Our target is a bacterial bifunctional deaminase-reductase C-terminal domain-containing protein from Verrucomicrobiota, possibly just one domain of it: MVVTLIAAQSVDGFITRHDQPGSGFTSQADKHHFRTSLRDFDVRIMGATTYRVTRDITRRGLAANRLQVVMTRQPEAFRSDVVPGQLEFFDSQPDSLLSQLVSRGYQRCALLGGAQIHSLFLEAEAVDSLWLTIEPVLFGHGTHLIARTADIRLQLLSSEALSADTLLLKYQVVRT

Our starting design is a minibinder of 76 residues: GDDFEEFLEKFLKKFSEEFDEYLEENGDELDEDFFDWLFDFLYGYFSPFDDGDEDKFNEEFFDEALKRFKEFLKNR

Co-folded model of the target and the binder:
Amino acid sequence: MVVTLIAAQSVDGFITRHDQPGSGFTSQADKHHFRTSLRDFDVRIMGATTYRVTRDITRRGLAANRLQVVMTRQPEAFRSDVVPGQLEFFDSQPDSLLSQLVSRGYQRCALLGGAQIHSLFLEAEAVDSLWLTIEPVLFGHGTHLIARTADIRLQLLSSEALSADTLLLKYQVVRT
Amino acid sequence: GDDFEEFLEKFLKKFSEEFDEYLEENGDELDEDFFDWLFDFLYGYFSPFDDGDEDKFNEEFFDEALKRFKEFLKNR
Repeated sequence: MVVTLIAAQSVDGFITRHDQPGSGFTSQADKHHFRTSLRDFDVRIMGATTYRVTRDITRRGLAANRLQVVMTRQPEAFRSDVVPGQLEFFDSQPDSLLSQLVSRGYQRCALLGGAQIHSLFLEAEAVDSLWLTIEPVLFGHGTHLIARTADIRLQLLSSEALSADTLLLKYQVVRT
Repeated sequence: GDDFEEFLEKFLKKFSEEFDEYLEENGDELDEDFFDWLFDFLYGYFSPFDDGDEDKFNEEFFDEALKRFKEFLKNR
């Protein structure tokens, strides 16, 4: 299985504009890239807060050819929401979750974050690729891409301009 | 705590009202592409904030989210 962390950030490394809500700072080019990229993954992993907000849309948009996984400490709180093979809830460590997904035949996982989920999977050495959109802004303050101190080496696989001023960088995570 | 769930409930009610109004006015059919479009908006807006950021989920946060949703619908 290939696990890809997909995110957009400012040049100085923030996934939010200061304390303002959301990724409203991202370009239309990034929004198109994100939407089209998600169609190529057979698993999406998100946190419980993101699920709570997206619940109605996620449940209406369920598809047999992709699994949405919600990481939560209380999967029993979502028992009525479970749709086997389409929407599932886990209080598993990343390694245990991914081993289960591999055994079920899943191949391409999009790690949707945020920063705590990014750190959790990076610390478990459970991220293979990093797709970063770099937006042409400096914020000086905000939510960092990762929540905890790390020394993780990356190898650049490709770079491309999504628009005149927005870059998409794809990295492979170097395992030691 | 209690404030997060109260604000989320109010947001989801208003979000549902805007969503229903959009469908009535535009006659859009609900398909996988439409739900992917809505998911992209909500994910993009809320995913940067996760465990430990509950203080940022106040009334102003959700009011801005609704404003952005209305703008997003106009540009579809």

Let's begin with the site. The target offers a hydrophobic patch around F34, M46 and L112, bordered by the arginines R35, R39 and R66. Alongside runs a helical stretch carrying T49, V53, I57 and R60, while loops around P21 and G114 present backbone groups for hydrogen bonding.

The binder lays its second helix across this surface, with F39 and Y43 on the hydrophobic patch and acidic side chains facing the arginines. Its first and third helices touch the flanks. Every structure and every effect on binding we discuss is predicted by computer, and none is measured.

## Design 1: position 28

We first change D to N at position 28, which is predicted to impair binding. The binder's D28 sits in the loop before the second helix and has no stable contact with the target. Asparagine keeps its shape and removes its charge, yet the variant cannot be placed reliably on the target. The contacts don't tell us why, and we keep the starting design.

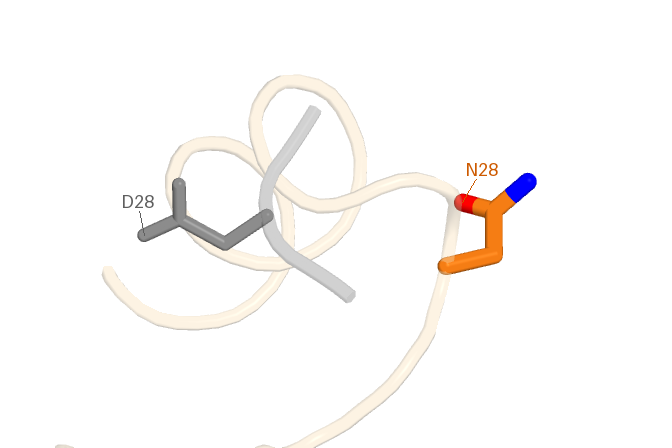
D to N at position 28, overlaid on the earlier pose, with the old side chain gray and the new one orange; target residues, otherwise blue, are too distant to appear. Only one of the repeated predictions is pictured each time, with dashes for its possible hydrogen bonds; the text counts only contacts that most of the models share.

## Design 2: positions 39 and 50

Next come F to L at position 39 and D to F at position 50, and predicted affinity is lower. The binder's F39 rests against the target's M46, T54 and L112, while its loop residue D50 grazes the target near T49 and G113. The variant has no convincing bound structure. Leucine may underfill the patch, or the new ring may crowd the loop. Neither substitution is kept.

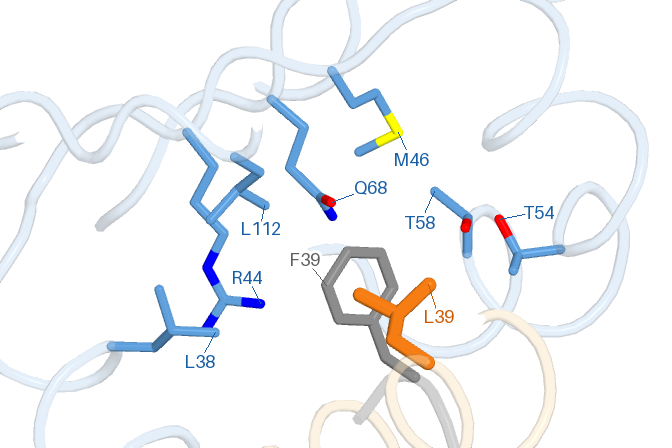
F to L at position 39, with target residues including L38, M46, T54 and L112.

## Design 3: positions 12, 40 and 48

Now we combine L to I at position 12, D to V at position 40 and P to E at position 48. Together they are predicted to improve binding.

On the second helix, position 40 gives up its salt bridge to the target's R35, but valine still lies against F34 and R35 and also reaches K31. A nonpolar group plausibly suits that aromatic ring and the carbon stems of lysine and arginine. On the first helix, I12 settles against the target's R52 and V53, which leucine only brushed. E48 keeps proline's contact with the target's T16 but loses I15. We can't divide the credit, and all three substitutions go forward.

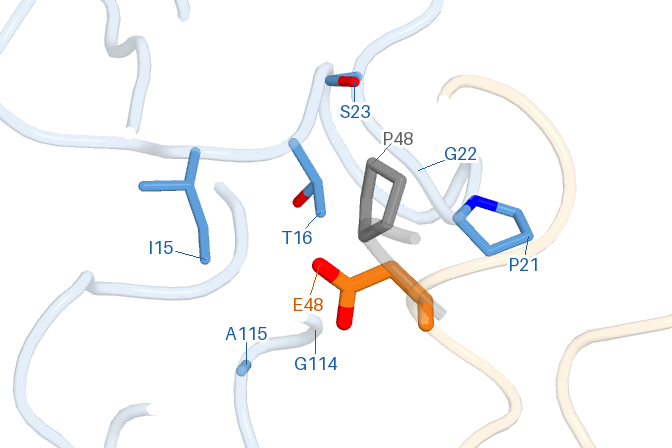
P to E at position 48, with target residues including I15, T16, G114 and A115.

## Design 4: position 49

Here the only substitution is F to A at position 49, and predicted affinity is much higher. This residue, in the loop after the second helix, touches the target's T49 both before and after. The gains appear elsewhere: the binder's L8 meets the target's R52, its Y43 meets T50, and its E32 pairs with R39. Perhaps the bulky ring keeps the binder from seating closely. This becomes the best design so far.

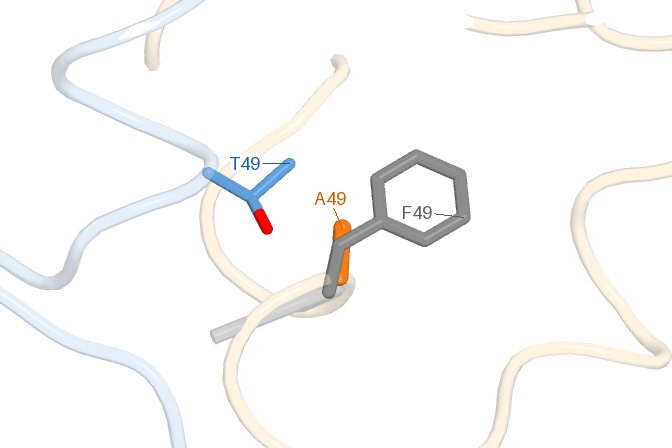
F to A at position 49, beside the target's T49.

## Design 5: positions 36, 43 and 51

We try D to E at position 36, Y to F at position 43 and D to G at position 51, a set predicted to be neutral. The longer E36 keeps the salt bridge to the target's R39 and adds one to R35, although the binder's E32 loses R39. F43 preserves the ring's packing against the target's F34, T50 and L112, without the hydrogen bond to G113. G51 gives up aspartate's hydrogen bonds to the target backbone at A115 and Q116. Gains and losses may cancel, or each may be small. We carry none forward.

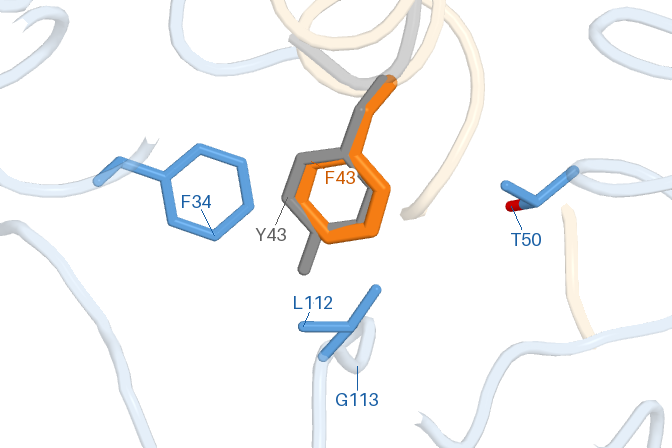
Y to F at position 43, with the target's F34, T50, L112 and G113.

## Design 6: positions 15 and 19

On the first helix we change F to Y at position 15 and F to D at position 19. The pair is predicted to be severely damaging. The binder's F15 lies against the target's I57, and its F19 against D56. No reliable complex emerges for the variant, so we can only infer that aspartate is repelled by the target's D56, or that the added hydroxyl sits poorly beside I57. Both phenylalanines stay.

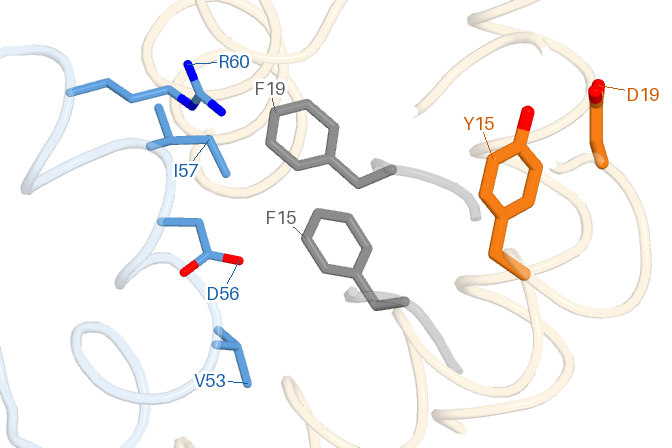
F to Y at position 15 and F to D at position 19, overlaid on the earlier pose, with the target's V53, D56, I57 and R60.

## Design 7: positions 5, 33 and 56

This design takes E to T at position 5, D to F at position 33 and K to G at position 56, and it comes out far behind in the prediction. The binder's E5 and D33 form salt bridges with the target's R52 and R35, respectively, and its K56 leans on D19 and P21. The variant's placement is uncertain, but removing charged partners across the interface is a plausible cost. We leave these substitutions behind.

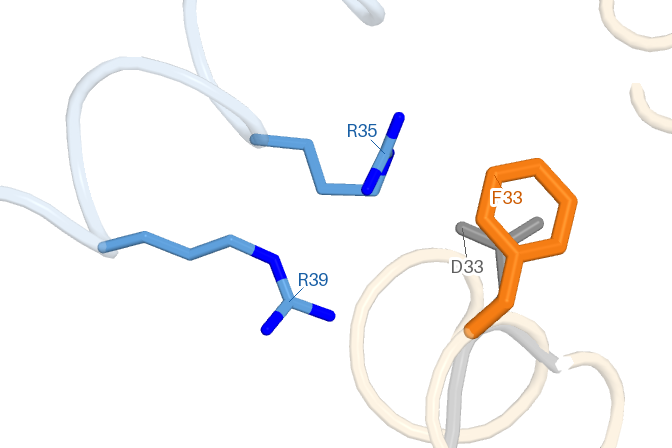
D to F at position 33, with the target's R35 and R39.

## Design 8: positions 29, 35 and 51

Now consider E to D at position 29, F to L at position 35 and D to G at position 51. The combination is predicted to be beneficial.

Loop position 29 has no lasting target contact either way. On the second helix, L35 keeps phenylalanine's contact with the target's R60 and adds I57, a natural aliphatic partner. G51 again loses the hydrogen bonds to the target's A115 and Q116, but this time the binder's E48 bonds to the A115 backbone, and its K56 forms a salt bridge with D19. Glycine may let the loop adjust, though it also appears in design 5 without a predicted gain. The whole set enters the best design so far.

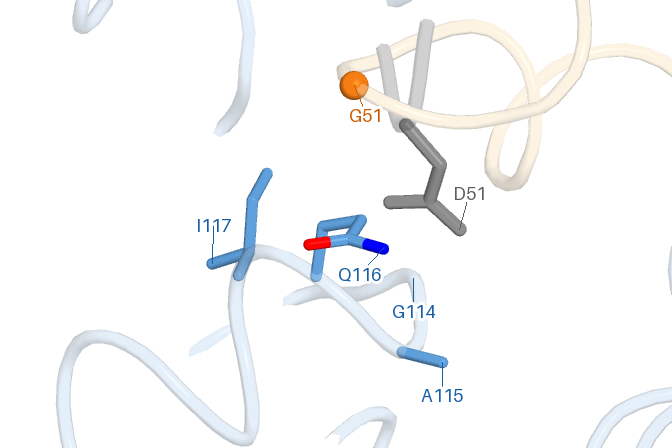
D to G at position 51, with the target's G114, A115, Q116 and I117.

## Design 9: positions 19, 39 and 46

We substitute F to Y at position 19, F to L at position 39 and F to A at position 46. Predicted affinity is much lower. Y19 gains a hydrogen bond to the target's R60, and A46 still touches V53 while its backbone bonds to T50. However, L39 loses the target's L38, M46 and L112, touching only T54 and I57, and the binder's S16 and Y43 lose their hydrogen bonds. Poor filling of the hydrophobic patch would fit design 2 as well, though neither isolates position 39. Nothing is kept.

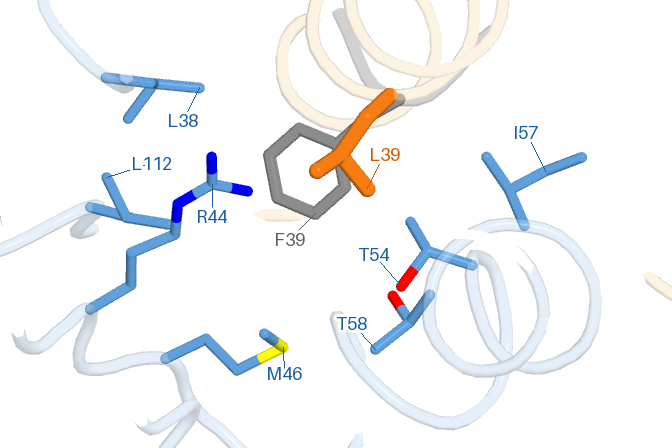
F to L at position 39, with target residues including L38, M46, T54, I57 and L112.

## Design 10: positions 45, 46 and 61

Next are Y to T at position 45, F to M at position 46 and F to W at position 61, together predicted to be deleterious. Locally, little changes: T45 still skims the target's P21 and G22, M46 keeps V53, and W61 keeps P21. Farther away, the binder's E48 gains the target's T143, but its S16 loses D56 and its F19 loses D56 and R60. The cost may lie in a shifted first helix. We stay with design 8.

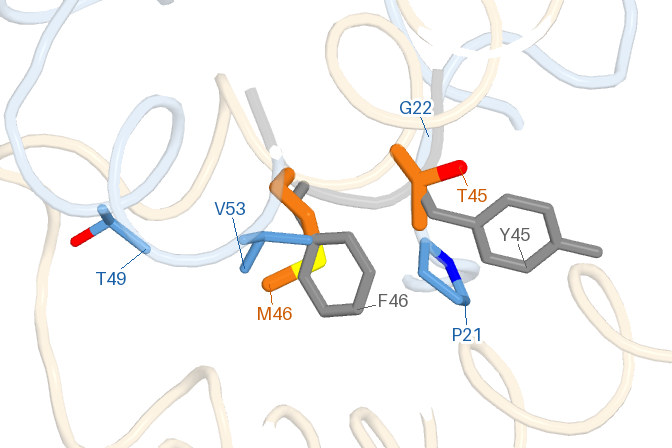
Y to T at position 45 and F to M at position 46, with the target's P21, G22, T49 and V53.

## Design 11: positions 23, 48 and 49

We change L to E at position 23, E to D at position 48 and A to R at position 49. This is predicted to impair binding greatly. E23 trades packing against the target's R60 for a salt bridge. D48, a carbon shorter than glutamate, loses the target's G114 and the hydrogen bond to A115. R49 still touches the target's T49, but may bring back the crowding we suspect with phenylalanine. The set is dropped.

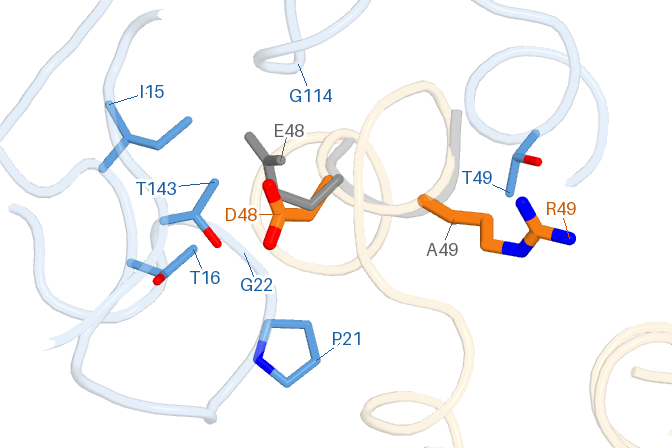
E to D at position 48 and A to R at position 49, with target residues including I15, T16, T49 and G114.

## Design 12: positions 49 and 61

With A to I at position 49 and F to Y at position 61, the design comes out ahead in the prediction. I49 reaches the target's T50 as well as T49, suggesting room for a branched side chain smaller than phenylalanine or arginine. On the third helix, Y61 keeps its ring against the target's P21 and adds a hydrogen bond to that residue's backbone. The binder's G44 also gains a backbone hydrogen bond with the target's G24. Either substitution could be responsible, and we keep both.

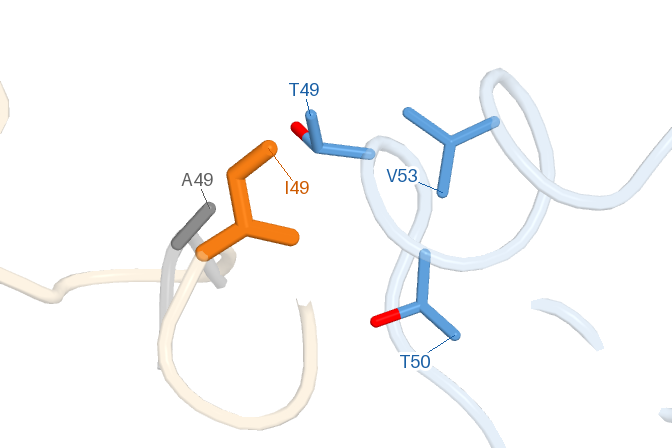
A to I at position 49, with the target's T49, T50 and V53.

## Design 13: position 36

Here we take D to E at position 36 alone, and it is predicted to be tolerated, with no clear change. The side chain still lies along the target's R35, while its salt bridge moves from R39 to R44. This arginine-rich edge seems to accommodate either acid. Design 12 remains the best design so far.

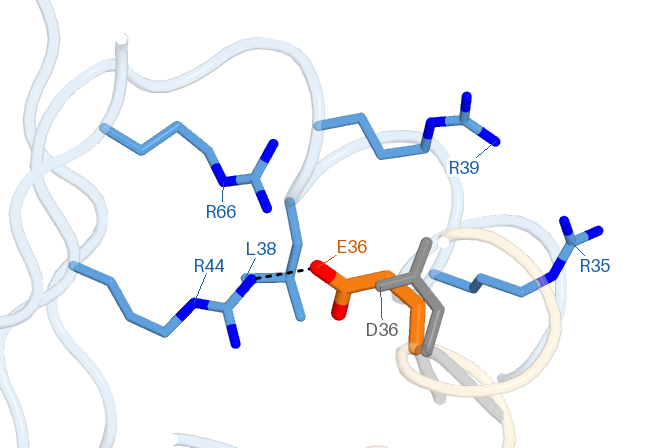
D to E at position 36, with the target's R35, L38, R39, R44 and R66.

## Design 14: positions 28, 43 and 56

We combine D to N at position 28, Y to Q at position 43 and K to G at position 56, and predicted affinity is lower. Position 28 now bonds through its backbone to the target's R60, with either side chain. Q43 keeps the target's F34 but loses T50, L112 and the hydrogen bond to G113. G56 gives up the salt bridge to the target's D19 and only brushes P21. Either loss could matter, and none of these substitutions is retained.

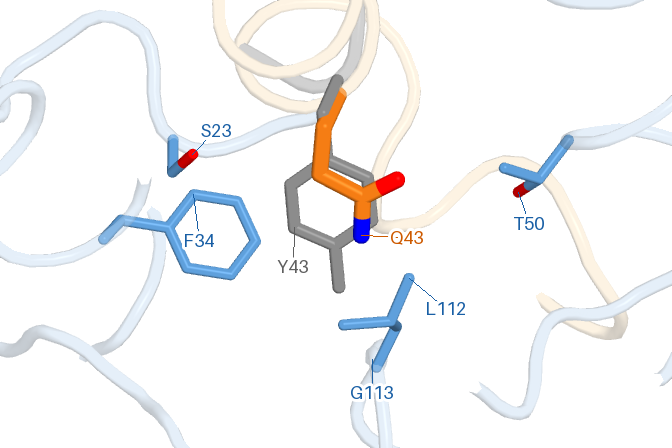
Y to Q at position 43, with the target's S23, F34, T50, L112 and G113.

## Design 15: positions 33, 37 and 47

Along the second helix we change D to E at position 33, W to E at position 37 and S to A at position 47. The design comes out behind in the prediction. E33 loses aspartate's salt bridges to the target's R35 and R39 despite having the same charge. Tryptophan's broad ring covers the target's K31, H32 and R35, whereas E37 touches only R35. A47 keeps its backbone bond with the target's G114 but has no hydroxyl for S23. Each loss may contribute, and we keep design 12.

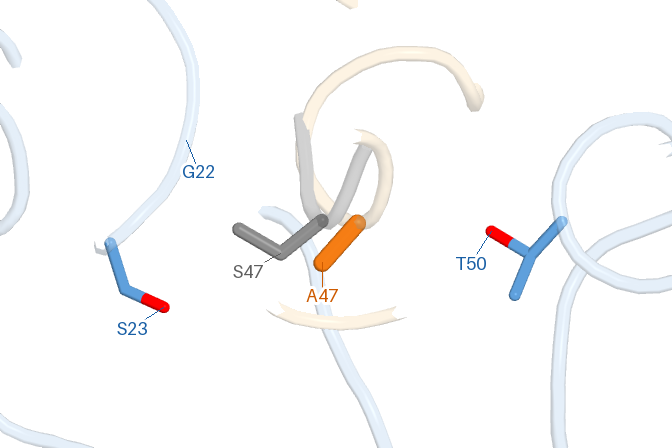
S to A at position 47, with the target's G22, S23 and T50.

## Design 16: positions 36 and 43

We pair D to E at position 36 with Y to Q at position 43, and the result is predicted to be strongly deleterious. There is no dependable bound structure to inspect. But design 13 differs only at position 43 and is predicted to be neutral, which points to glutamine, at least alongside E36. It probably cannot replace an aromatic ring against the target's F34, T50 and L112. Neither substitution is kept.

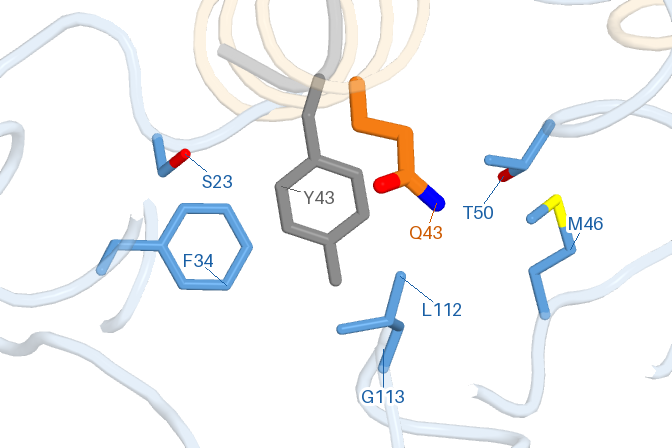
Y to Q at position 43, overlaid on the earlier pose, with target residues including F34, T50, L112 and G113.

## What the target asks of a binder

The best overall is design 12, with much higher predicted affinity than the start and a confidently modelled interface. It carries I12, D29, L35, V40, E48, I49, G51 and Y61.

Here is its sequence: GDDFEEFLEKFIKKFSEEFDEYLEENGDDLDEDFLDWLFVFLYGYFSEIDGGDEDKFNEEYFDEALKRFKEFLKNR

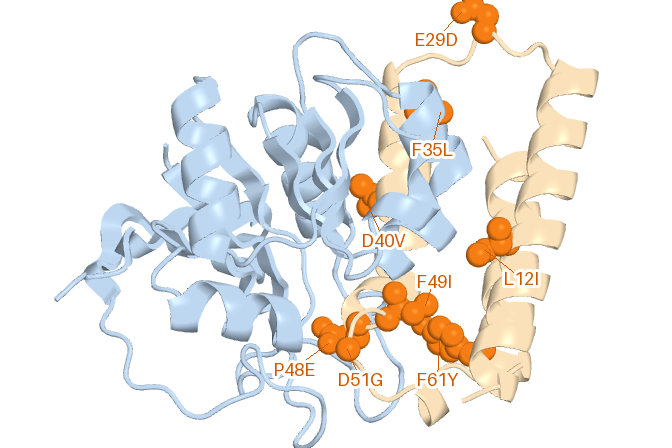
The whole final complex, with the target pale blue, the binder pale orange and side chains that differ from the start as orange spheres.

So what do the predictions favor? At the centre, they favor aromatic rings at binder positions 39 and 43 on the target's hydrophobic patch, with the ring at 43 apparently mattering more than its hydroxyl. Around them, the binder's W37 and V40 cover the target's K31 and R35, while its F15, F19, L35 and F46 line the stretch from V53 to R60. At position 49 they favor alanine or isoleucine, and replacing phenylalanine there gives the clearest single predicted gain.

At the edges, they favor binder acids at positions 5, 33 and 36 facing target arginines, with either length accepted at 36, and lysine at 56 beside the target's D19. They also favor polar side chains that reach the target's backbone, as the binder's S47, E48, D50 and Y61 do.

The predictions disfavor losing the central rings, very bulky residues at 49, an acid facing the target's D56, and stripping away charged partners. Most of these preferences rest on substitutions made together, so they are firmer for the combinations than for any one residue.